# Substitutions in a minibinder against a Chryseobacterium protein

The target is a secretion system C-terminal sorting domain-containing protein from Chryseobacterium.

Target sequence: MKKLLLSAVLMTGTLFHAQSAELLSTTWYLRKVIKSNITYMPPQNNEIGSPTLTFTPTSGSSGTTTNMSSPICGTSIWAMIYLNEITASQFSFWTAGVGNNSTCTQPGNISFFNQYSNYFAFSNLHNYEITYSGNTKNLVLTNDYGDKAFYDSAFLGTKEESGTSKATSIKIYPNPVKDSFLEVKGAERMEWTKIYNAEGKLIQQNSADSGIDVSGLPKGGYFLEIKSQKGISRHSFIKE

Starting binder: MSRFGFPLQVDDELLALVVEIFELHGELADRAEAKRFKARYQRIAERYVVEGMPAEKAKEELREIIEELRELRDE

Modelled complex:
Amino acid sequence: MKKLLLSAVLMTGTLFHAQSAELLSTTWYLRKVIKSNITYMPPQNNEIGSPTLTFTPTSGSSGTTTNMSSPICGTSIWAMIYLNEITASQFSFWTAGVGNNSTCTQPGNISFFNQYSNYFAFSNLHNYEITYSGNTKNLVLTNDYGDKAFYDSAFLGTKEESGTSKATSIKIYPNPVKDSFLEVKGAERMEWTKIYNAEGKLIQQNSADSGIDVSGLPKGGYFLEIKSQKGISRHSFIKE
Amino acid sequence: MSRFGFPLQVDDELLALVVEIFELHGELADRAEAKRFKARYQRIAERYVVEGMPAEKAKEELREIIEELRELRDE
């Protein structure tokens, strides 16, 4: 009785304290939306992209606010939130909206965009719950209508991370490269790099923290993968 | 349904105005004043979204809110 009650209190208290910190610090990847018991899966294509959910502190003078953002269809669903209105299980929008410049043209993508954006538009109050599956965090949002949005923190494998906002901050130069080395800017704690020829064959692999030596490559086009703490990024370059 | 969000469809300029109102509103110390400014903002957003107010009119009315909030900050 005492050990069980103490363990329940400690686990509850620990989860309660950690929930809002995990919400605010994690990049969440959208997996599905359930509305009126109908499941909507994000279409897998370039028009939709890879919808994430993030909370970014505003650059305002007070430091008491955050912006929620979820990119989709080349635009974003967004909301503005006071940090003191985020609890261990709920958050509220001060206001919310969506950019008017969607690039989606396919009917299925437009339909999903509408279903996802309307999940946010009809309710300012959202319940949230974070659970763990090994190294993966799972997030479920529930609005006032009982509709749910499901996210997790999992990186999808290599090549599927191309173009993520974290990885897109990584740059290579010069391009074209005439000299012996490519430089990498923005990568944090590089683990490896891989160079593929235009046909997709792996032709060179380097260890972390070395310059990327391209002196042995014939003139032509190449693809470069970089693994760092930010994930996997993909780049193209021209050797001259 | 205790709360209701507005699905504002915004261009970059309208979004910037909304962001500035949000930042300035967060600095208000007087709770009654903060409530009145939020209600003004919400009424403009409703007229824009539901009643077909032209976007340029909405921007002008939001700029009026911003000017008033800036004056309060500067006092």
């Amino acid at each position: 009785m005492k050990k069980l009650l103490l363990s329940a209190v400690l686990m509850t208290g620990t989860l309660f304290h950690a929930q809002s910190a995990e919400l605010l610090s994690t990049t969440w990847y959208l997996r599905k939306v359930i509305k009126s018991n109908i499941t909507y899966m994000p279409p897998q294509n370039n028009e939709i992209g890879s919808p994430t959910l993030t909370f970014t502190p505003t650059s305002g003078s007070s430091g008491t606010t955050t912006n929620m953002s979820s990119p989709i269809c080349g635009t974003s669903i967004w909301a503005m939130i006071y940090l003191n209105e985020i609890t261990a299980s709920q958050f509220s929008f001060w206001t919310a909206g969506v950019g008017n410049n969607s690039t989606c043209t396919q009917p299925g993508n437009i339909s999903f965009f509408n279903q996802y954006s309307n999940y946010f538009a009809f309710s300012n109050l959202h319940n949230y719950e974070i659970t763990y599956s090994g190294n993966t965090k799972n997030l479920v949002l529930t609005n006032d209508y009982g509709d749910k949005a499901f996210y997790d923190s999992a990186f999808l494998g290599t090549k599927e991370e191309s173009g993520t906002s974290k990885a897109t901050s990584i740059k290579i130069y010069p391009n074209p490269v005439k000299d012996s080395f490519l430089e990498v800017k923005g990568a944090e704690r590089m683990e490896w790099t891989k160079i593929y020829n235009a046909e997709g064959k792996l032709i060179q692999q380097n260890s972390a923290d070395s310059g990327i030596d391209v002196s042995g490559l014939p003139k032509g086009g190449y693809f470069l993968e970089i693994k760092s703490q930010k994930g996997i990024s993909r780049h193209s370059f021209i050797k001259e | 349904m205790s709360r209701f969000g507005f699905p504002l469809q915004v261009d970059d300029e309208l979004l910037a105005l909304v962001v500035e109102i949000f930042e300035l509103h967060g600095e208000l110390a007087d709770r009654a004043e903060a409530k009145r400014f939020k209600a003004r903002y919400q009424r403009i957003a409703e007229r824009y979204v539901v009643e077909g107010m032209p976007a340029e009119k909405a921007k002008e009315e939001l700029r009026e809110i911003i000017e008033e909030l800036r004056e309060l900050r500067d006092e």

Every structure and binding outcome here is a computed prediction, not a measurement.

## The N-terminal loop and strand

What does p.Phe6Tyr + p.Asp11Pro, flanking the binder's strand, do to the starting design, our first reference?

Predicted affinity decreases sharply. Neither position makes much contact before or after, but binder Val10 loses its backbone hydrogen bonds to target Val98 and Asn100. Proline may distort the adjoining strand, although its effect is not isolated.

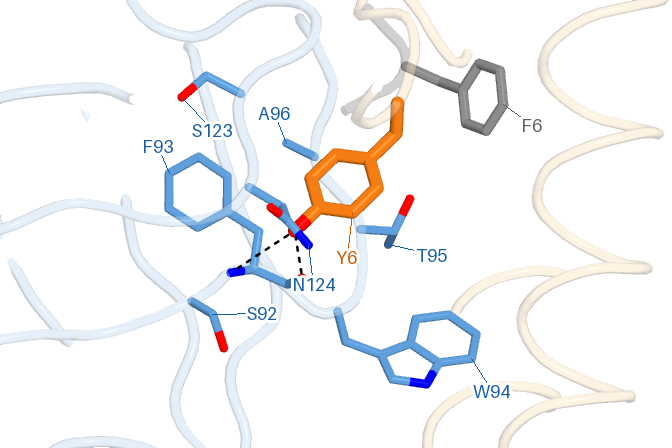
The p.Phe6Tyr site near target Trp94, Ala96 and Asn124, with the old side chain gray, the new orange and target residues blue. Here and below, any dashes link polar atoms that lie close in one sampled model; the description keeps to bonds found in a majority of the models.

## The first helix and its neighbors

How does p.Leu8Lys + p.Phe22Ile fare?

It comes out far behind in the prediction. In the reference, strand residue Leu8 rests against target Trp78, and helix residue Phe22 nestles among target Thr65, Met80, Ile81, Tyr82 and Trp94. The candidate cannot be placed reliably, so lost hydrophobic packing is only an inference.

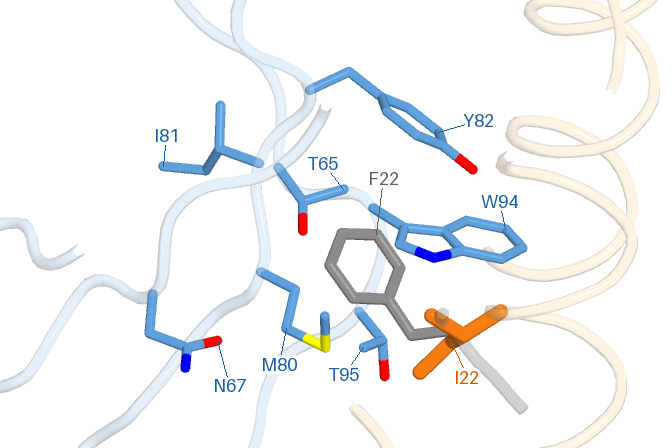
The p.Phe22Ile site among target Thr65, Met80, Tyr82 and Trp94.

What follows from p.Phe22Asp + p.Glu23Gln?

The pair is predicted to weaken binding greatly, and no dependable complex emerges. Binder Glu23 only grazes target Thr58, so the likelier cause is a carboxylate entering Phe22's largely nonpolar site.

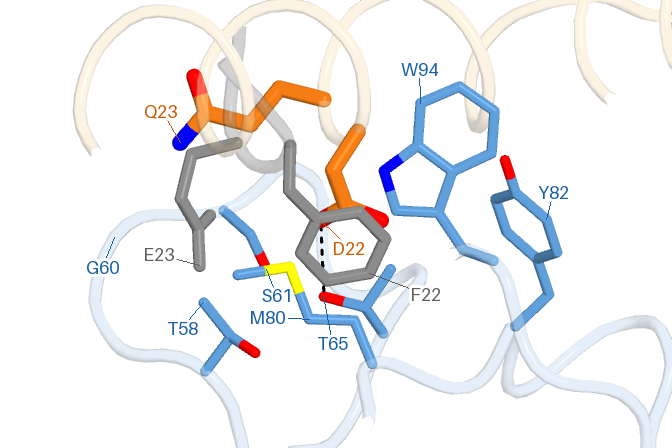
Substitutions p.Phe22Asp + p.Glu23Gln near target Thr58, Met80, Tyr82 and Trp94.

And p.Glu23Gln + p.Gly26Ile?

By the model, this candidate is far less likely to bind. The backbone of binder Gly26 hydrogen-bonds to target Tyr82, an approach that branched isoleucine might obstruct, but the new arrangement is uncertain.

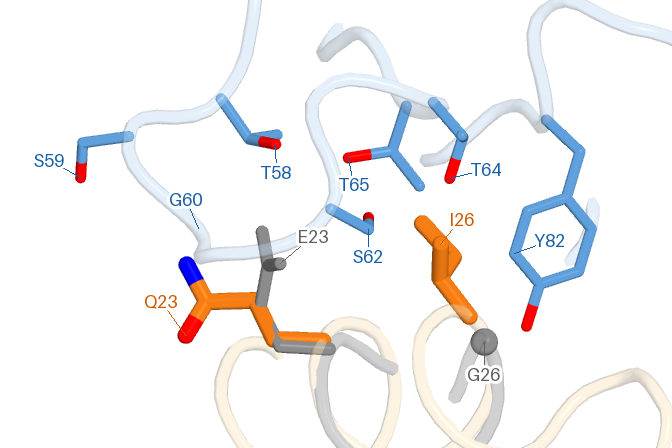
Substitutions p.Glu23Gln + p.Gly26Ile, overlaid on the earlier pose, near target Thr58 and Tyr82.

Where does p.Val10Ser + p.Gly26Asn land?

It is computed to be strongly unfavorable, with no trustworthy placement. Binder Val10 ordinarily lies against target Trp78, which a small, polar serine would probably cover poorly. Replacing Gly26 may also contribute.

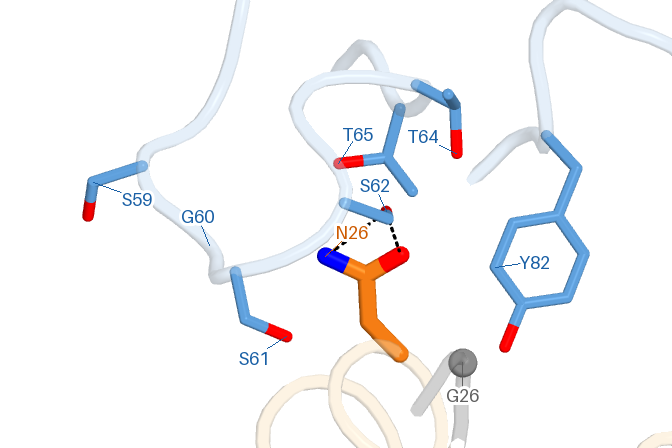
The p.Gly26Asn site beside target Ser59, Thr65 and Tyr82.

What happens with p.Leu15Ile + p.Ile21Lys, both in the first helix?

Predicted affinity falls steeply. In the reference, Leu15 meets target Trp78 and Ile21 skims target Trp94. Altered branching or added charge could disturb this hydrophobic face; the modeled complex is too uncertain to say which.

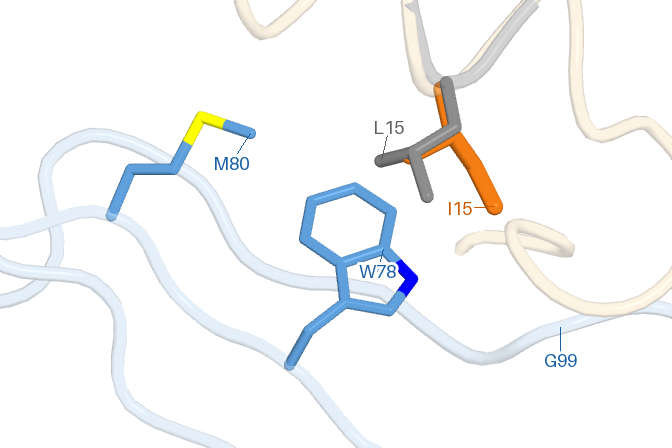
Substitution p.Leu15Ile, overlaid on the earlier pose, near target Trp78 and Met80.

How does p.Leu15Tyr + p.Ala29Lys compare?

It is predicted to strengthen binding greatly and becomes the reference. Binder Tyr15 keeps leucine's contact with target Trp78 and also reaches Met80, while binder Arg3 gains contact with target Tyr145. Loop position 29 makes no lasting contact either way, so the likelier contributor is the broad tyrosine ring, well suited to aromatic and sulfur-containing neighbors.

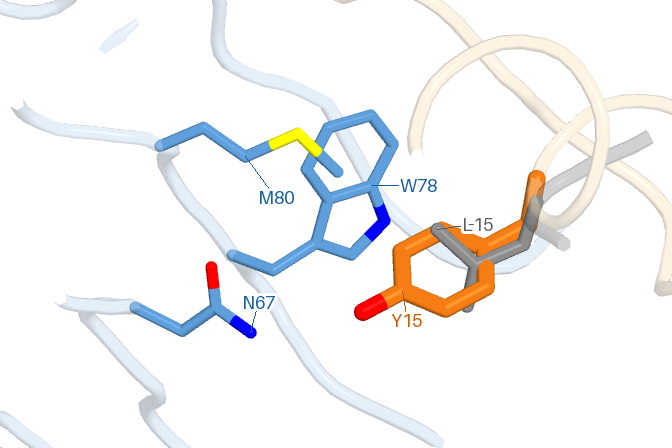
The p.Leu15Tyr site with target Asn67, Trp78 and Met80.

What is the effect of p.Leu8Ile + p.His25Arg?

The candidate falls far behind in the prediction. Binder Ile8 keeps the backbone pairing with target Val98 but loses leucine's packing against Trp78. Binder Arg25 retains histidine's hydrogen bond to target Tyr82, yet gives up packing there and hydrogen bonding to Trp94. Either substitution could be responsible.

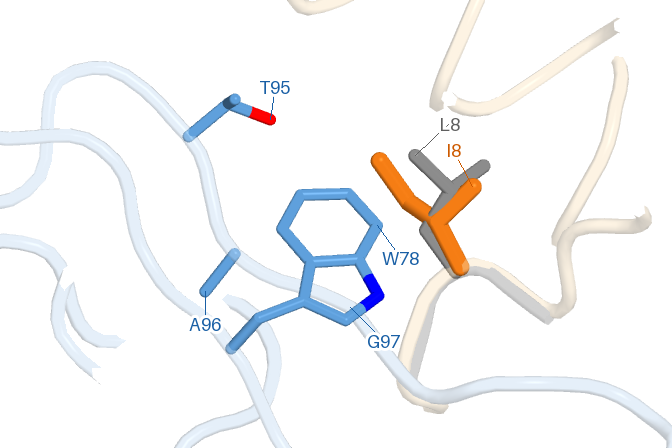
The p.Leu8Ile site near target Trp78, Ala96 and Gly97.

What comes of p.Tyr15Phe + p.Ile21Val?

Predicted affinity is essentially unchanged, and the reference stays. Binder Phe15 still covers target Trp78 and Met80, suggesting that the ring matters more than the hydroxyl. Added contacts, including Phe15 with target Glu199 and Val21 with target Trp94, bring no evident net gain.

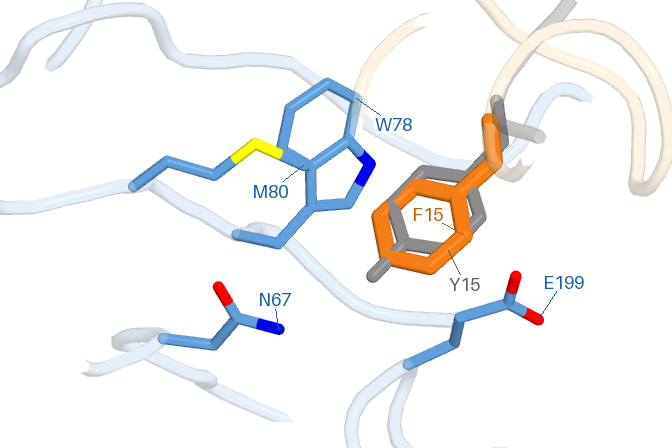
The p.Tyr15Phe site with target Trp78, Met80 and Glu199.

## Across the loop, strand and helices

How does the model respond to p.Phe6Tyr + p.Pro7Ile in the N-terminal loop?

Predicted affinity increases, making this the new reference. Binder Tyr6 settles against target Phe122, which phenylalanine only brushes. Binder Ile7 adds target Gly97 to proline's contacts with Val98 and Ala121, and binder Leu8 gains a backbone hydrogen bond to target Ala96. Removing proline plausibly lets the strand pairing extend. Tyr6 also occurs in the first candidate, casting more suspicion on Pro11 there.

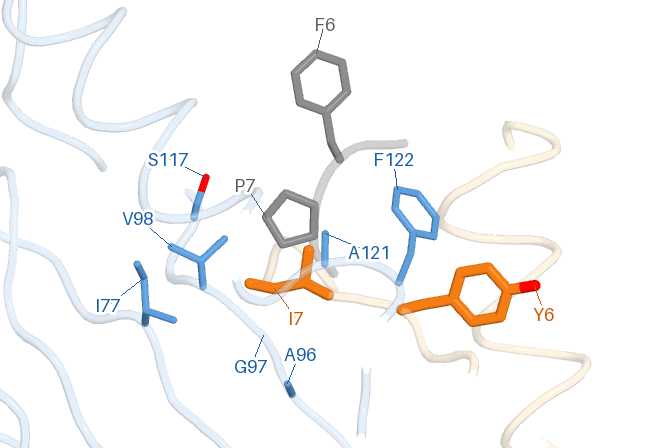
Substitutions p.Phe6Tyr + p.Pro7Ile beside target Gly97, Val98, Ala121 and Phe122.

What about p.Phe22Met + p.Tyr41Met, one in each helix?

Together they are computed to be highly unfavorable, leaving no reliable docking. Both original rings touch target Trp94, and binder Tyr41 also hydrogen-bonds to target Thr95. Flexible methionines probably cannot replace those flat surfaces or that hydroxyl.

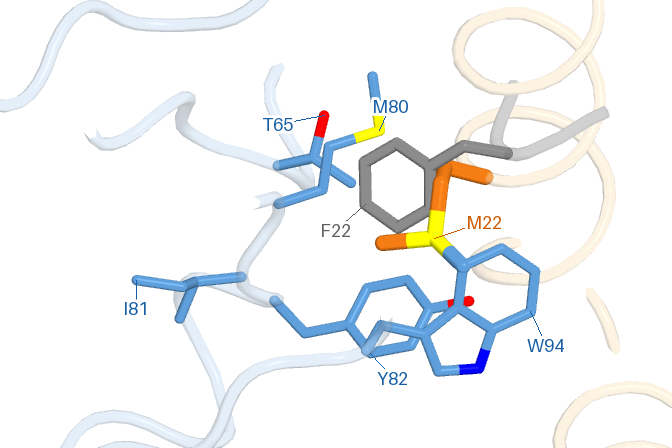
The p.Phe22Met site among target Met80, Tyr82 and Trp94.

Which way does p.Leu8Trp + p.Gly26Tyr move the prediction?

It is predicted to weaken binding. Binder Trp8 leans on target Val98 and Ser117 but loses leucine's backbone pairing with Ala96 and Val98, and binder Ile7 loses some packing. Binder Tyr26 keeps the backbone bond to target Tyr82 and adds contacts with Tyr82 and Asn84. A large residue can therefore fit at 26, and the cost may lie in the disturbed strand.

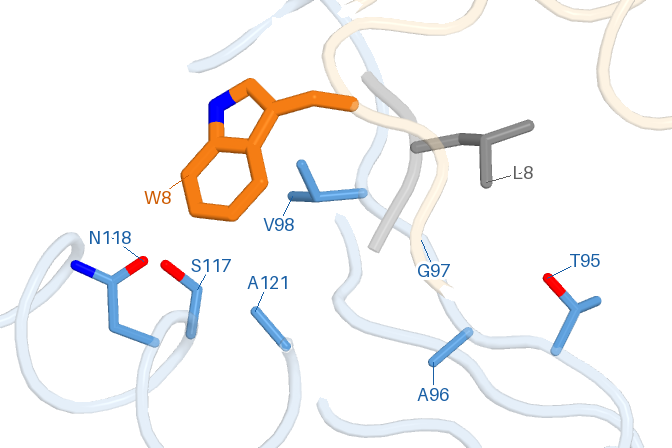
The p.Leu8Trp site near target Ala96, Val98 and Ser117.

How does p.Leu8Val + p.Asp11Phe turn out?

Predicted affinity drops markedly. Binder Val8 loses the backbone bonds to target Ala96 and Val98, while Phe11 finds no steady partner in place of aspartate's faint contact with target Asn100. Binder Arg3 also loses its salt bridge to target Asp144. Valine generally suits strands, so that preference alone seems insufficient.

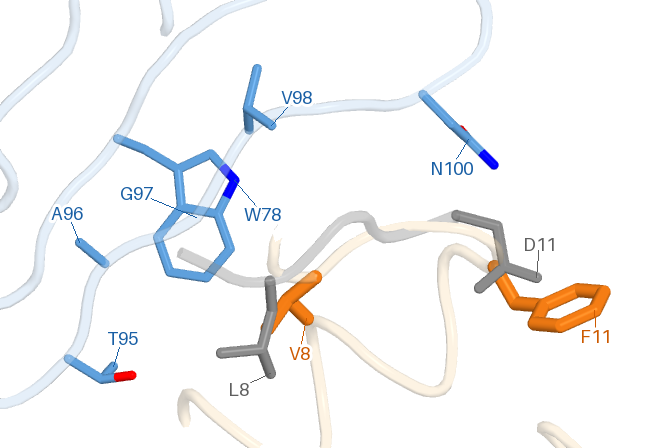
Substitutions p.Leu8Val + p.Asp11Phe near target Trp78, Val98 and Asn100.

What does p.Ser2Phe + p.Tyr6Gln do in the loop?

It comes out about level in the prediction and is not kept. Binder Phe2 merely brushes target Tyr145, and Gln6 loosens tyrosine's contact with target Phe122. New hydrogen bonds from the loop backbone to target Asn118 may offset lost interactions with target Asp144 and Ala96.

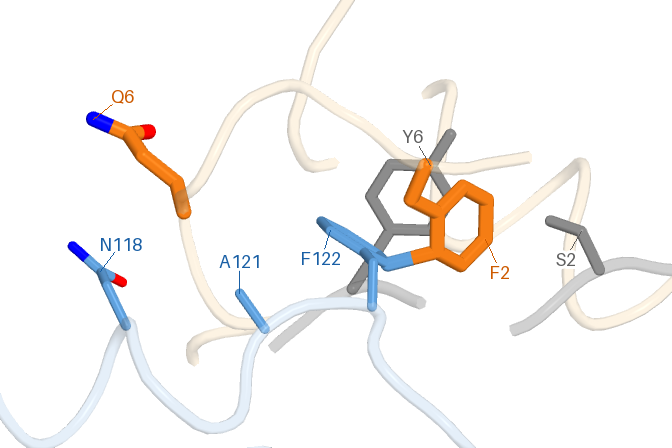
Substitutions p.Ser2Phe + p.Tyr6Gln, with the old binder overlaid on the new pose, near target Asn118, Ala121 and Phe122.

What results from p.Asp11Leu + p.Val18Arg?

The model finds binding much less likely and gives no convincing arrangement. Binder Asp11 is peripheral, whereas helix residue Val18 sits against target Trp78 and Met80. A long, charged arginine probably fits that nonpolar spot poorly.

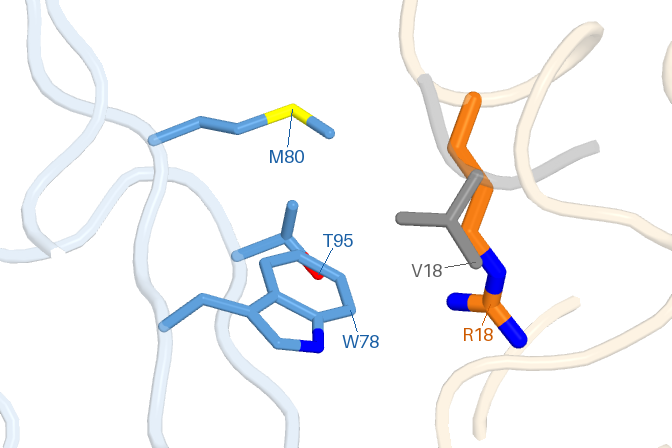
The p.Val18Arg site with target Trp78, Met80 and Thr95.

Where does p.Ser2Tyr + p.Lys38Asn stand?

It is computed to be very unfavorable. Binder position 2 makes no stable contact either way. In the second helix, Lys38 lies along target Trp94 and hydrogen-bonds to its backbone; the shorter Asn38 hydrogen-bonds to Trp94 without the packing. Binder His25 also loses its hold on that tryptophan, suggesting that covering the ring matters.

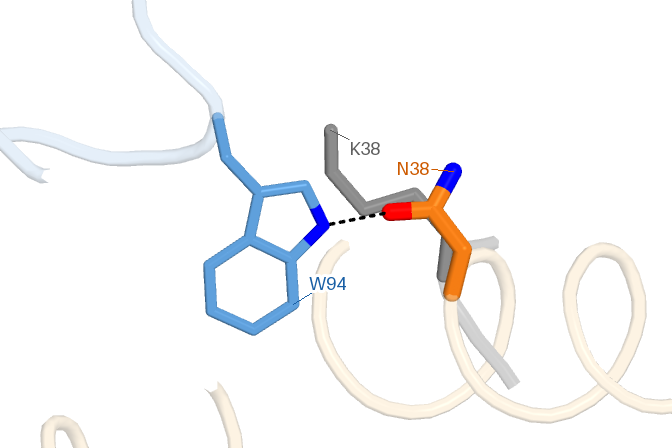
The p.Lys38Asn site beside target Trp94.

## The whole interface

The best design carries p.Phe6Tyr + p.Pro7Ile + p.Leu15Tyr + p.Ala29Lys. It comes out far ahead of the start in the prediction, with a confidently modeled interface.

Final binder: MSRFGYILQVDDELYALVVEIFELHGELKDRAEAKRFKARYQRIAERYVVEGMPAEKAKEELREIIEELRELRDE

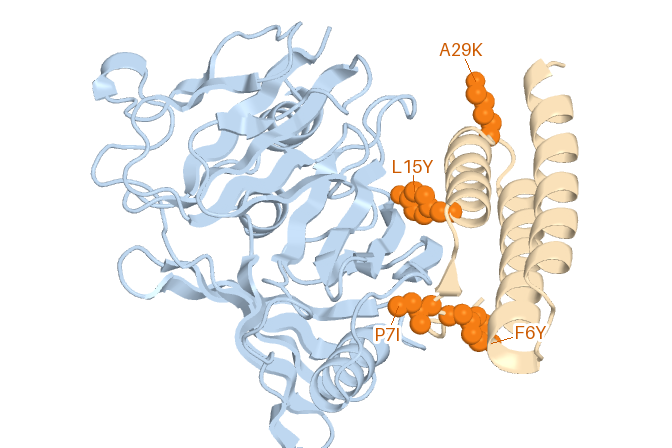
The final complex, with the target pale blue, the binder pale orange and side chains that differ from the start as orange spheres.

The predictions favor a hydrophobic helix face over target Trp78, Met80, Tyr82 and Trp94: an aromatic ring at binder position 15, compact Val18 and Phe22. Binder His25, Lys38 and Tyr41 surround target Trp94, combining packing with hydrogen bonds.

They also favor backbone pairing from binder Leu8 and Val10 to target Ala96, Val98 and Asn100, with hydrophobic Ile7 alongside. Binder position 6 appears more tolerant.

Because substitutions come in pairs, individual effects remain inferences. Still, the predictions argue against replacing binder Leu8, Phe22 or Gly26, putting charge on the hydrophobic face, placing proline at 11, or shortening Lys38.